User: The target is a putative pre-16S rRNA nuclease from Alphaproteobacteria.

Target sequence: MIVQDVQEFKHRLKKEQRILGIDYGEKNIGIALSDTRRKIATPFKIIQSKGMQQDAISIIGFLEEMDAGGVVIGFPLNMNGTEGERCRATRAFVKHITLLDECPVVLWDERLSTKAVEDCMIGGNMSRKKRKKNVDKVAATYILQGVLDCLSLHSE

Starting binder: SEEEELEEEIEDLKEDIPNKFKLLATLRRVIKKIINKIIDLIEKGAPEKEIEEAIDRLIKVIALYFELVKMTEEDIVELKKKMAMQ

Predicted structure:
Amino acid sequence: MIVQDVQEFKHRLKKEQRILGIDYGEKNIGIALSDTRRKIATPFKIIQSKGMQQDAISIIGFLEEMDAGGVVIGFPLNMNGTEGERCRATRAFVKHITLLDECPVVLWDERLSTKAVEDCMIGGNMSRKKRKKNVDKVAATYILQGVLDCLSLHSE
Amino acid sequence: SEEEELEEEIEDLKEDIPNKFKLLATLRRVIKKIINKIIDLIEKGAPEKEIEEAIDRLIKVIALYFELVKMTEEDIVELKKKMAMQ
């Protein structure tokens, strides 16, 4: 089910369950994974999209394999804060996930996050193709880490 | 070239078919979980609407399962057809 509040999201997680972070792209899906303490996000996988139904089934498989209890997915709002085509696609994808699993899902605002990540990699002398692959994987990690940091601030 | 495209298509299918069998296995586990949820709801005396929603969910996932079976069978047929063209 989609939850709007990260504290409600945390409340629905069982002890030591991990969190998956997702950057849902048209061609590729970047996936990140938290540790069991939900403090640190790390890159997990990049998969090529085969359609929302198959992609959602793959996500459920990863949740089971890694004992993850929730999903954080990037929500690519337009610069003016309105929902565009990618946001509608993200909502449709989440409907496929929620059909298959009752886990909580958080939509996370990530305006400008992909550009910032790519700019950091350009300074590292990466090839164009390698930069694209790493941007997708790192973007998912950045999205997930943002939520984990938010959860840590409110745990006090 | 046409020969290179055919070889690539064959290799894509050889990768896709085993992956679809993994997806089918995942869906069978999801179906089992939904069935167990429905049984639990009935045993608890949950509201009728909640039980109906779980049944509707089960129907949709079973439909998805058989759609994926059909796609997998089509991939197998297509792979055999393309390999015969070599």

All structures and binding effects here are computed, not measured.

What happens with tyrosine in place of the binder's Asp16 and histidine in place of Lys37?

Advisor: The pair is predicted to be very damaging, and no reliable complex emerges. Asp16 forms a salt bridge with target Lys50, which tyrosine cannot make, while Lys37 only grazes target Glu102. The lost charge pair may matter, but neither mutation is tested alone.

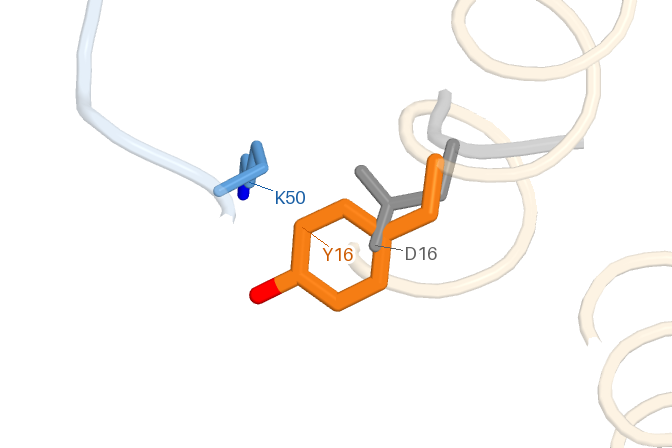
Tyrosine in place of Asp16, overlaid on the parent's pose near Lys50, with the old side chain gray, the new one orange and target residues blue. Throughout, dashed lines are the polar contacts of just the one model drawn; the discussion ignores those that don't recur across predictions.

User: What about isoleucine in place of Leu23?

Advisor: Predicted affinity falls sharply. Leu23, on the binder's first helix, rests against target Gln54, Ile57 and Ser58, whereas the variant has no dependable placement. Isoleucine is just as hydrophobic, so its branching next to the backbone may be the difficulty.

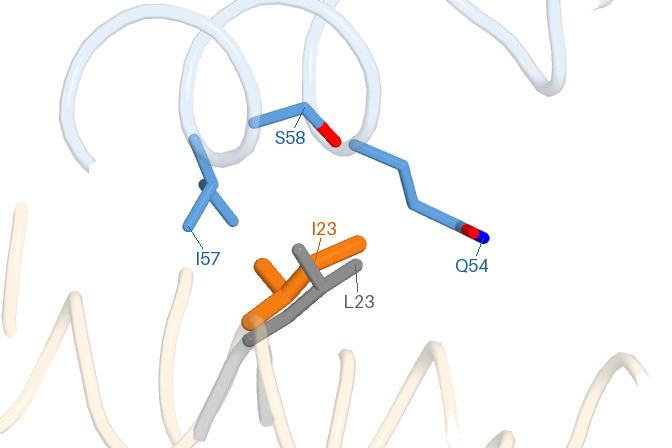
Isoleucine in place of Leu23, overlaid on the parent's pose beside target Gln54, Ile57 and Ser58.

User: And glutamine in place of Leu23, with isoleucine in place of Thr26?

Advisor: This design is predicted to bind more tightly and becomes the parent. Gln23 keeps leucine's packing against target Gln54 and Ile57, and adds hydrogen bonds to Ser58 and the Gln54 backbone. Ile26 covers target Ile57 and Ile60, as threonine does, and also reaches Gly61. Either the polar bonds or the fuller nonpolar cover could account for the gain.

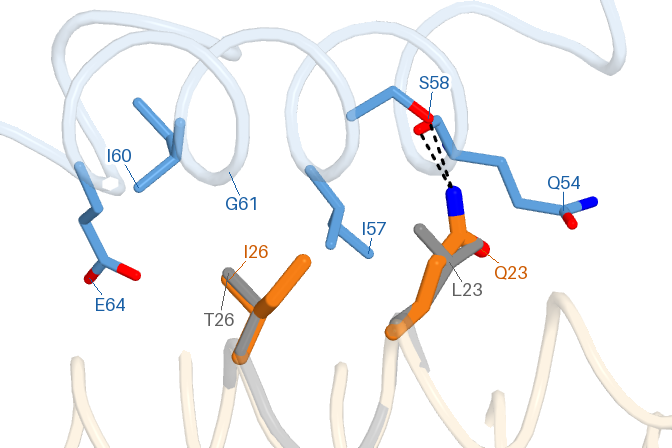
Glutamine in place of Leu23 and isoleucine in place of Thr26, with target Gln54, Ile57, Ser58, Ile60 and Gly61.

User: On the binder's second helix, how does methionine in place of Leu64 fare?

Advisor: It is predicted to be tolerated, with no clear gain, so the parent stays. Leucine touches target Gln53, and the flexible methionine extends to Ile57 and Leu100 as well. That added reach brings no evident benefit.

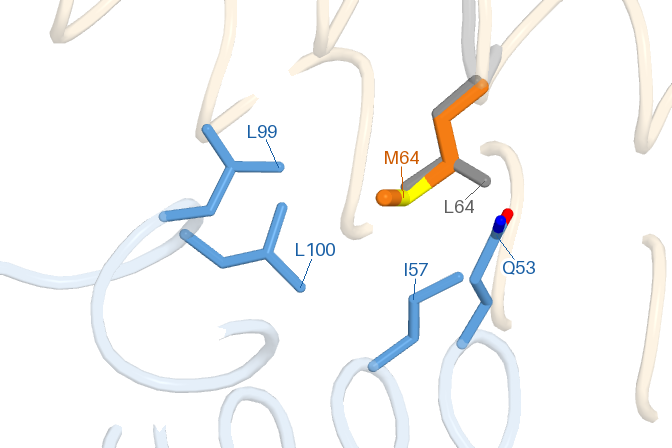
Methionine in place of Leu64, near target Gln53, Ile57 and Leu100.

User: Suppose the round has asparagine in place of Gln23 and phenylalanine in place of Leu64?

Advisor: The calculation disfavors it. The shorter Asn23 still meets target Ile57 but loses Gln54 and the hydrogen bond to Ser58. Phe64 lies against target Gln53, just as leucine does. The contacts point toward position 23, though the aromatic ring could contribute.

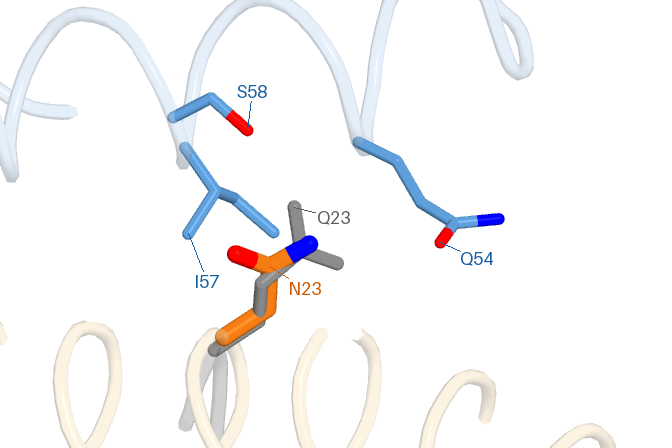
Asparagine in place of Gln23, beside target Gln54, Ile57 and Ser58.

User: What about arginine in place of both Lys37 and Glu67?

Advisor: Predicted affinity is essentially unchanged, and the parent is kept. In this parent Lys37 has a salt bridge to target Glu102, which Arg37 merely brushes. Position 67 skims target Gln53 with either side chain. Elsewhere, binder Gln23 gains a hydrogen bond to target Gln54. The bridge from position 37 seems dispensable, unless the other changes offset its loss.

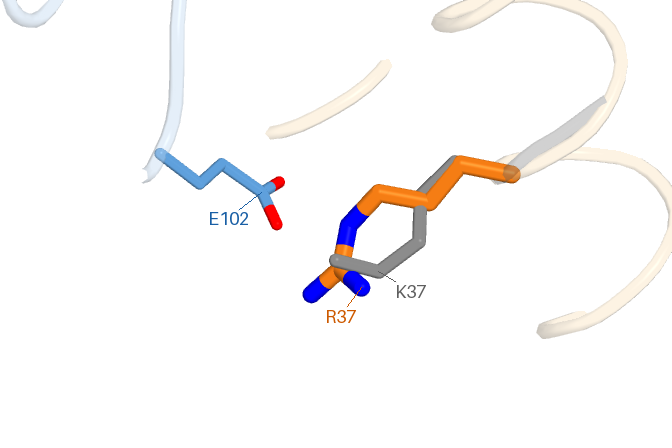
Arginine in place of Lys37, near target Glu102.

User: And methionine in place of Arg29, with alanine in place of Arg57?

Advisor: Predicted binding is far weaker, with no trustworthy arrangement of the chains. Arg29 pairs with target Glu64. Arg57 lies against target Leu99, hydrogen-bonds to the backbone of Leu99 and Leu100, and pairs with Glu102. Neither replacement can supply those polar interactions, but their shares of the damage are unknown.

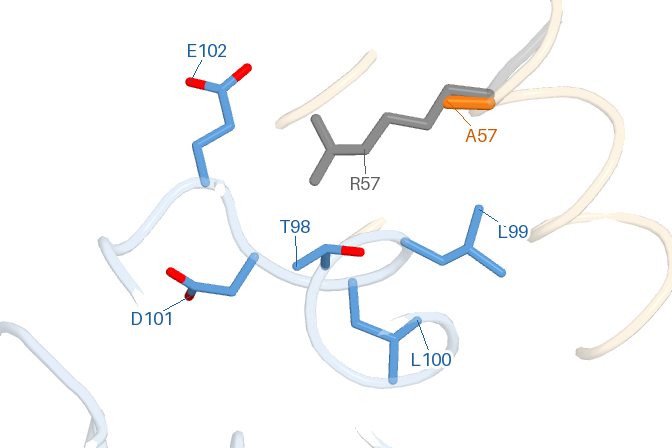
Alanine in place of Arg57, overlaid on the parent's pose near target Leu99, Leu100 and Glu102.

User: How about arginine in place of Ile26?

Advisor: It is strongly disfavored by the calculation, and the binder's placement becomes uncertain. Ile26 sits on the nonpolar patch of target Ile57, Ile60 and Gly61. That surface accepts compact threonine and isoleucine, but probably suits a long, charged side chain poorly.

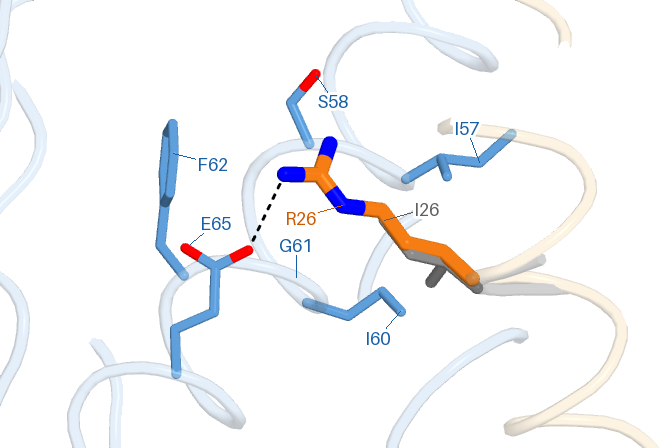
Arginine in place of Ile26, near target Ile57, Ile60 and Gly61.

User: What comes of tryptophan in place of Leu27 and valine in place of Leu68?

Advisor: Predicted affinity drops steeply, and no convincing complex forms. Leu27 contacts target Ile57, and Leu68 contacts target Gln54. Tryptophan may crowd the first site, or valine may fall short at the second.

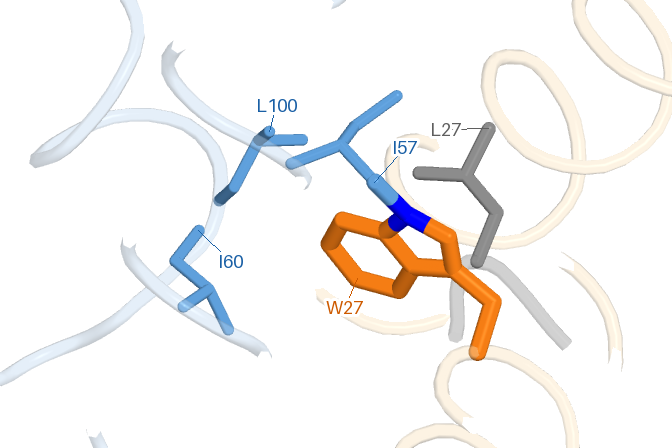
Tryptophan in place of Leu27, near target Ile57, Ile60 and Leu100.

User: And histidine in place of Gln23, with asparagine in place of Glu74?

Advisor: The pair is predicted to be neutral, so the parent stands. His23 preserves the packing with target Gln54 and Ile57 and the hydrogen bond to Ser58, giving up the bond to the Gln54 backbone. Position 74 has no lasting target contact either way. Histidine appears able to do much of glutamine's job.

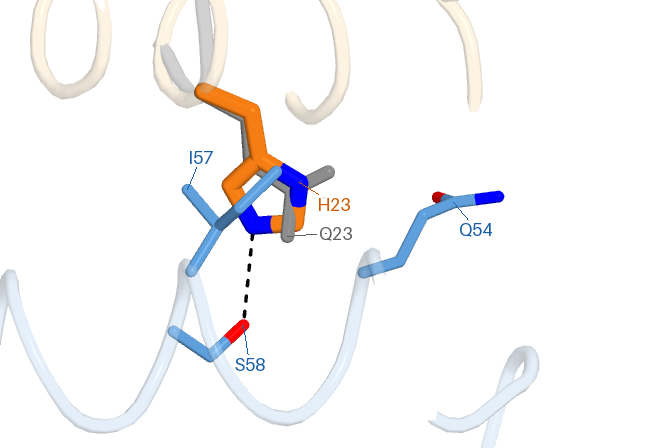
Histidine in place of Gln23, beside target Gln54, Ile57 and Ser58.

User: What about glutamine in place of Glu9 and threonine in place of Ile55?

Advisor: These mutations are predicted to be advantageous together, and both carry forward. One removes a negative charge from the first helix, and the other makes a position on the second more polar. Neither site engages the target consistently before or after, so the contacts leave the gain unexplained.

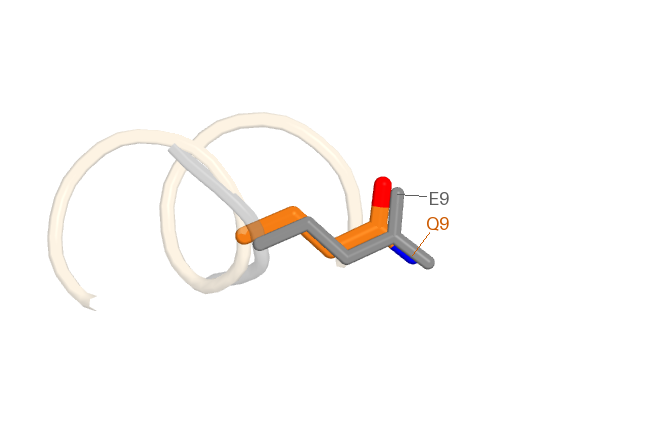
Glutamine in place of Glu9, with no target residue close enough to draw.

User: And phenylalanine in place of Val61, with isoleucine in place of Leu68?

Advisor: The variant is predicted to bind much more weakly and has no credible docking position. Val61 nestles against target Leu99 and Leu100, where a ring may not fit. Isoleucine also reshapes the side chain that meets target Gln54. Both rounds that put a beta-branched residue at 68 fare badly, but each adds a bulky aromatic elsewhere, so the cause stays open.

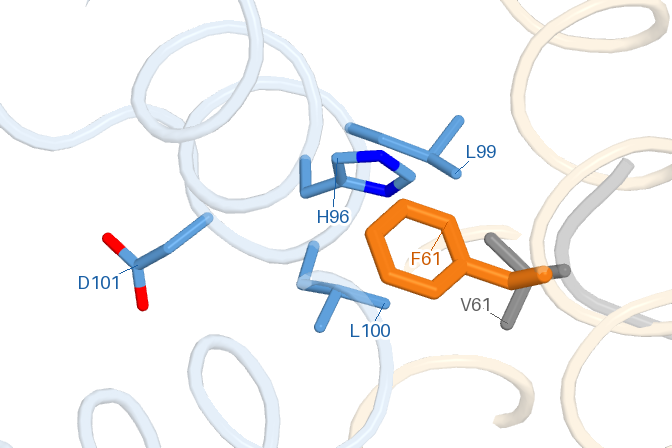
Phenylalanine in place of Val61, overlaid on the parent's pose near target Leu99 and Leu100.

User: What does glutamine in place of Arg57 do?

Advisor: Predicted affinity falls. Glutamine retains the hydrogen bond to the target's Leu99 backbone, but loses the packing against that residue, the bond to Leu100 and the salt bridge with Glu102. As the only mutation in this round, it suggests that arginine's length and charge matter here.

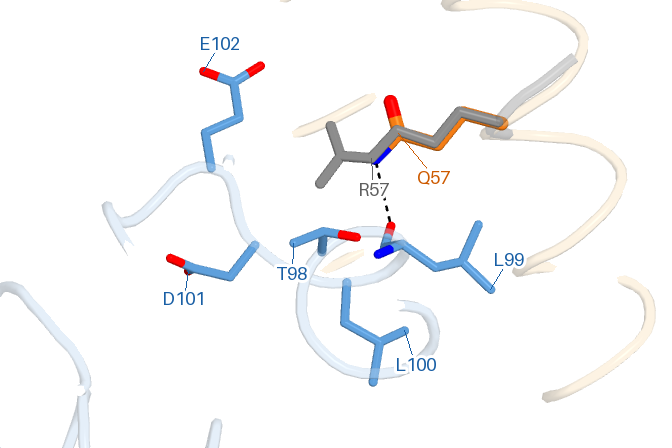
Glutamine in place of Arg57, beside target Leu99, Leu100 and Glu102.

User: How about leucine in place of Asn19?

Advisor: The calculation favors it, making this the new parent. Asn19 has no persistent partner on the target, whereas leucine settles against target Lys50. Lysine's hydrocarbon stem offers a nonpolar surface, and covering it plausibly complements the salt bridge from binder Asp16.

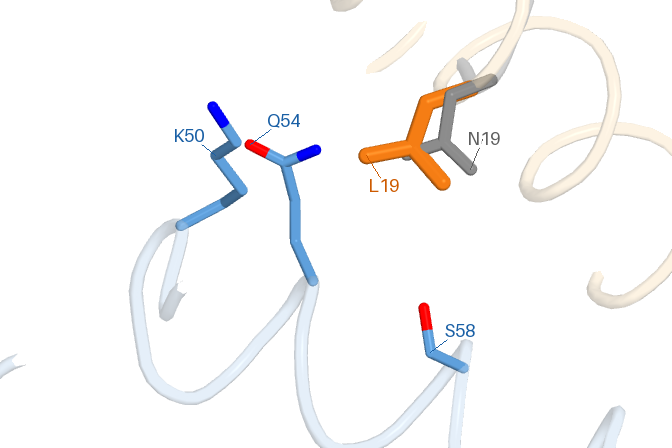
Leucine in place of Asn19, near target Lys50, Gln54 and Ser58.

User: And lysine in place of Arg29, with asparagine in place of Lys37?

Advisor: This combination is predicted to be severely damaging. Lys29 maintains the salt bridge with target Glu64, while Asn37 gives up the bridge to target Glu102 and scarcely reaches it. Arg37 loses that bridge too, without a net penalty, so the contacts do not fully explain the drop. A positive charge at 37, or arginine's particular geometry at 29, may matter.

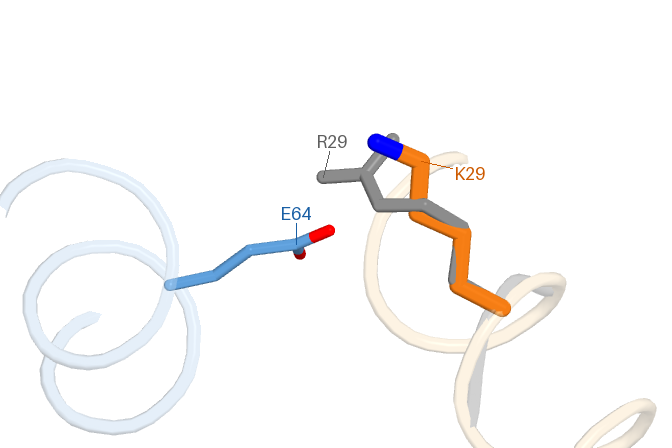
Lysine in place of Arg29, beside target Glu64.

User: What about aspartate in place of the binder's Glu50 and asparagine in place of Asp56?

Advisor: The calculation sees little difference, and the parent is retained. Both are modest changes on the second helix, at positions that make no sustained target contact with either the old or the new side chains.

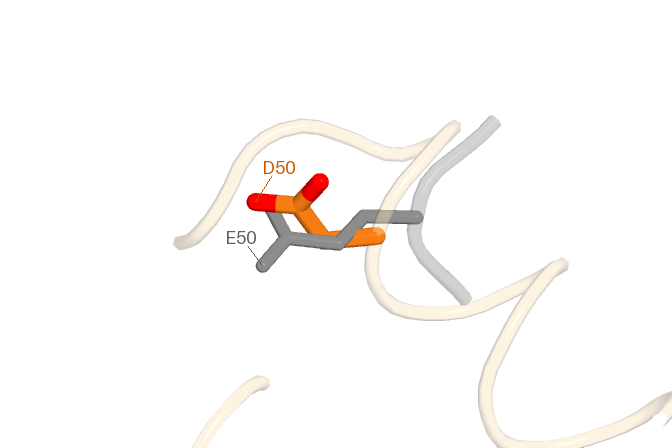
Aspartate in place of binder Glu50, with no target residue close enough to draw.

User: Which design is best overall?

Advisor: It is the one carrying Gln9, Leu19, Gln23, Ile26 and Thr55. It is predicted to bind far more tightly than the starting binder, with a confidently modelled interface.

Its sequence: SEEEELEEQIEDLKEDIPLKFKQLAILRRVIKKIINKIIDLIEKGAPEKEIEEATDRLIKVIALYFELVKMTEEDIVELKKKMAMQ

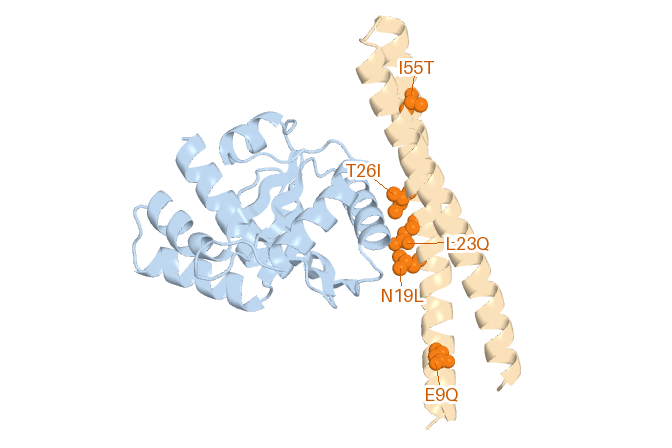
The whole final complex, with the target pale blue, the binder pale orange and side chains that differ from the start as orange spheres.

User: So what does this target want from a binder?

Advisor: The predictions favor modestly sized hydrophobic side chains at the center. Binder Ile26, Leu27, Val30 and Val61 together cover target Ile57, Ile60, Leu99 and Leu100. Alongside them, binder Leu64 and Leu68 meet target Gln53 and Gln54, with methionine also tolerated at 64. Position 23 suits glutamine or histidine, which can both pack and hydrogen-bond to target Ser58.

Around that center, the favored design pairs charges. Binder Arg57 grips the target's Leu99–Glu102 loop, helped by Lys37 and Lys60. Binder Arg29 and Lys33 face target Glu64, while binder Asp16 and Leu19 engage the charge and the stem of target Lys50.

The single mutations that the predictions argue against are isoleucine at 23, arginine at 26 and glutamine at 57. Large aromatics at 16, 27 or 61, asparagine at 23 or 37, replacements for Arg29 and beta-branched residues at 68 also look risky, though that evidence comes only from paired mutations.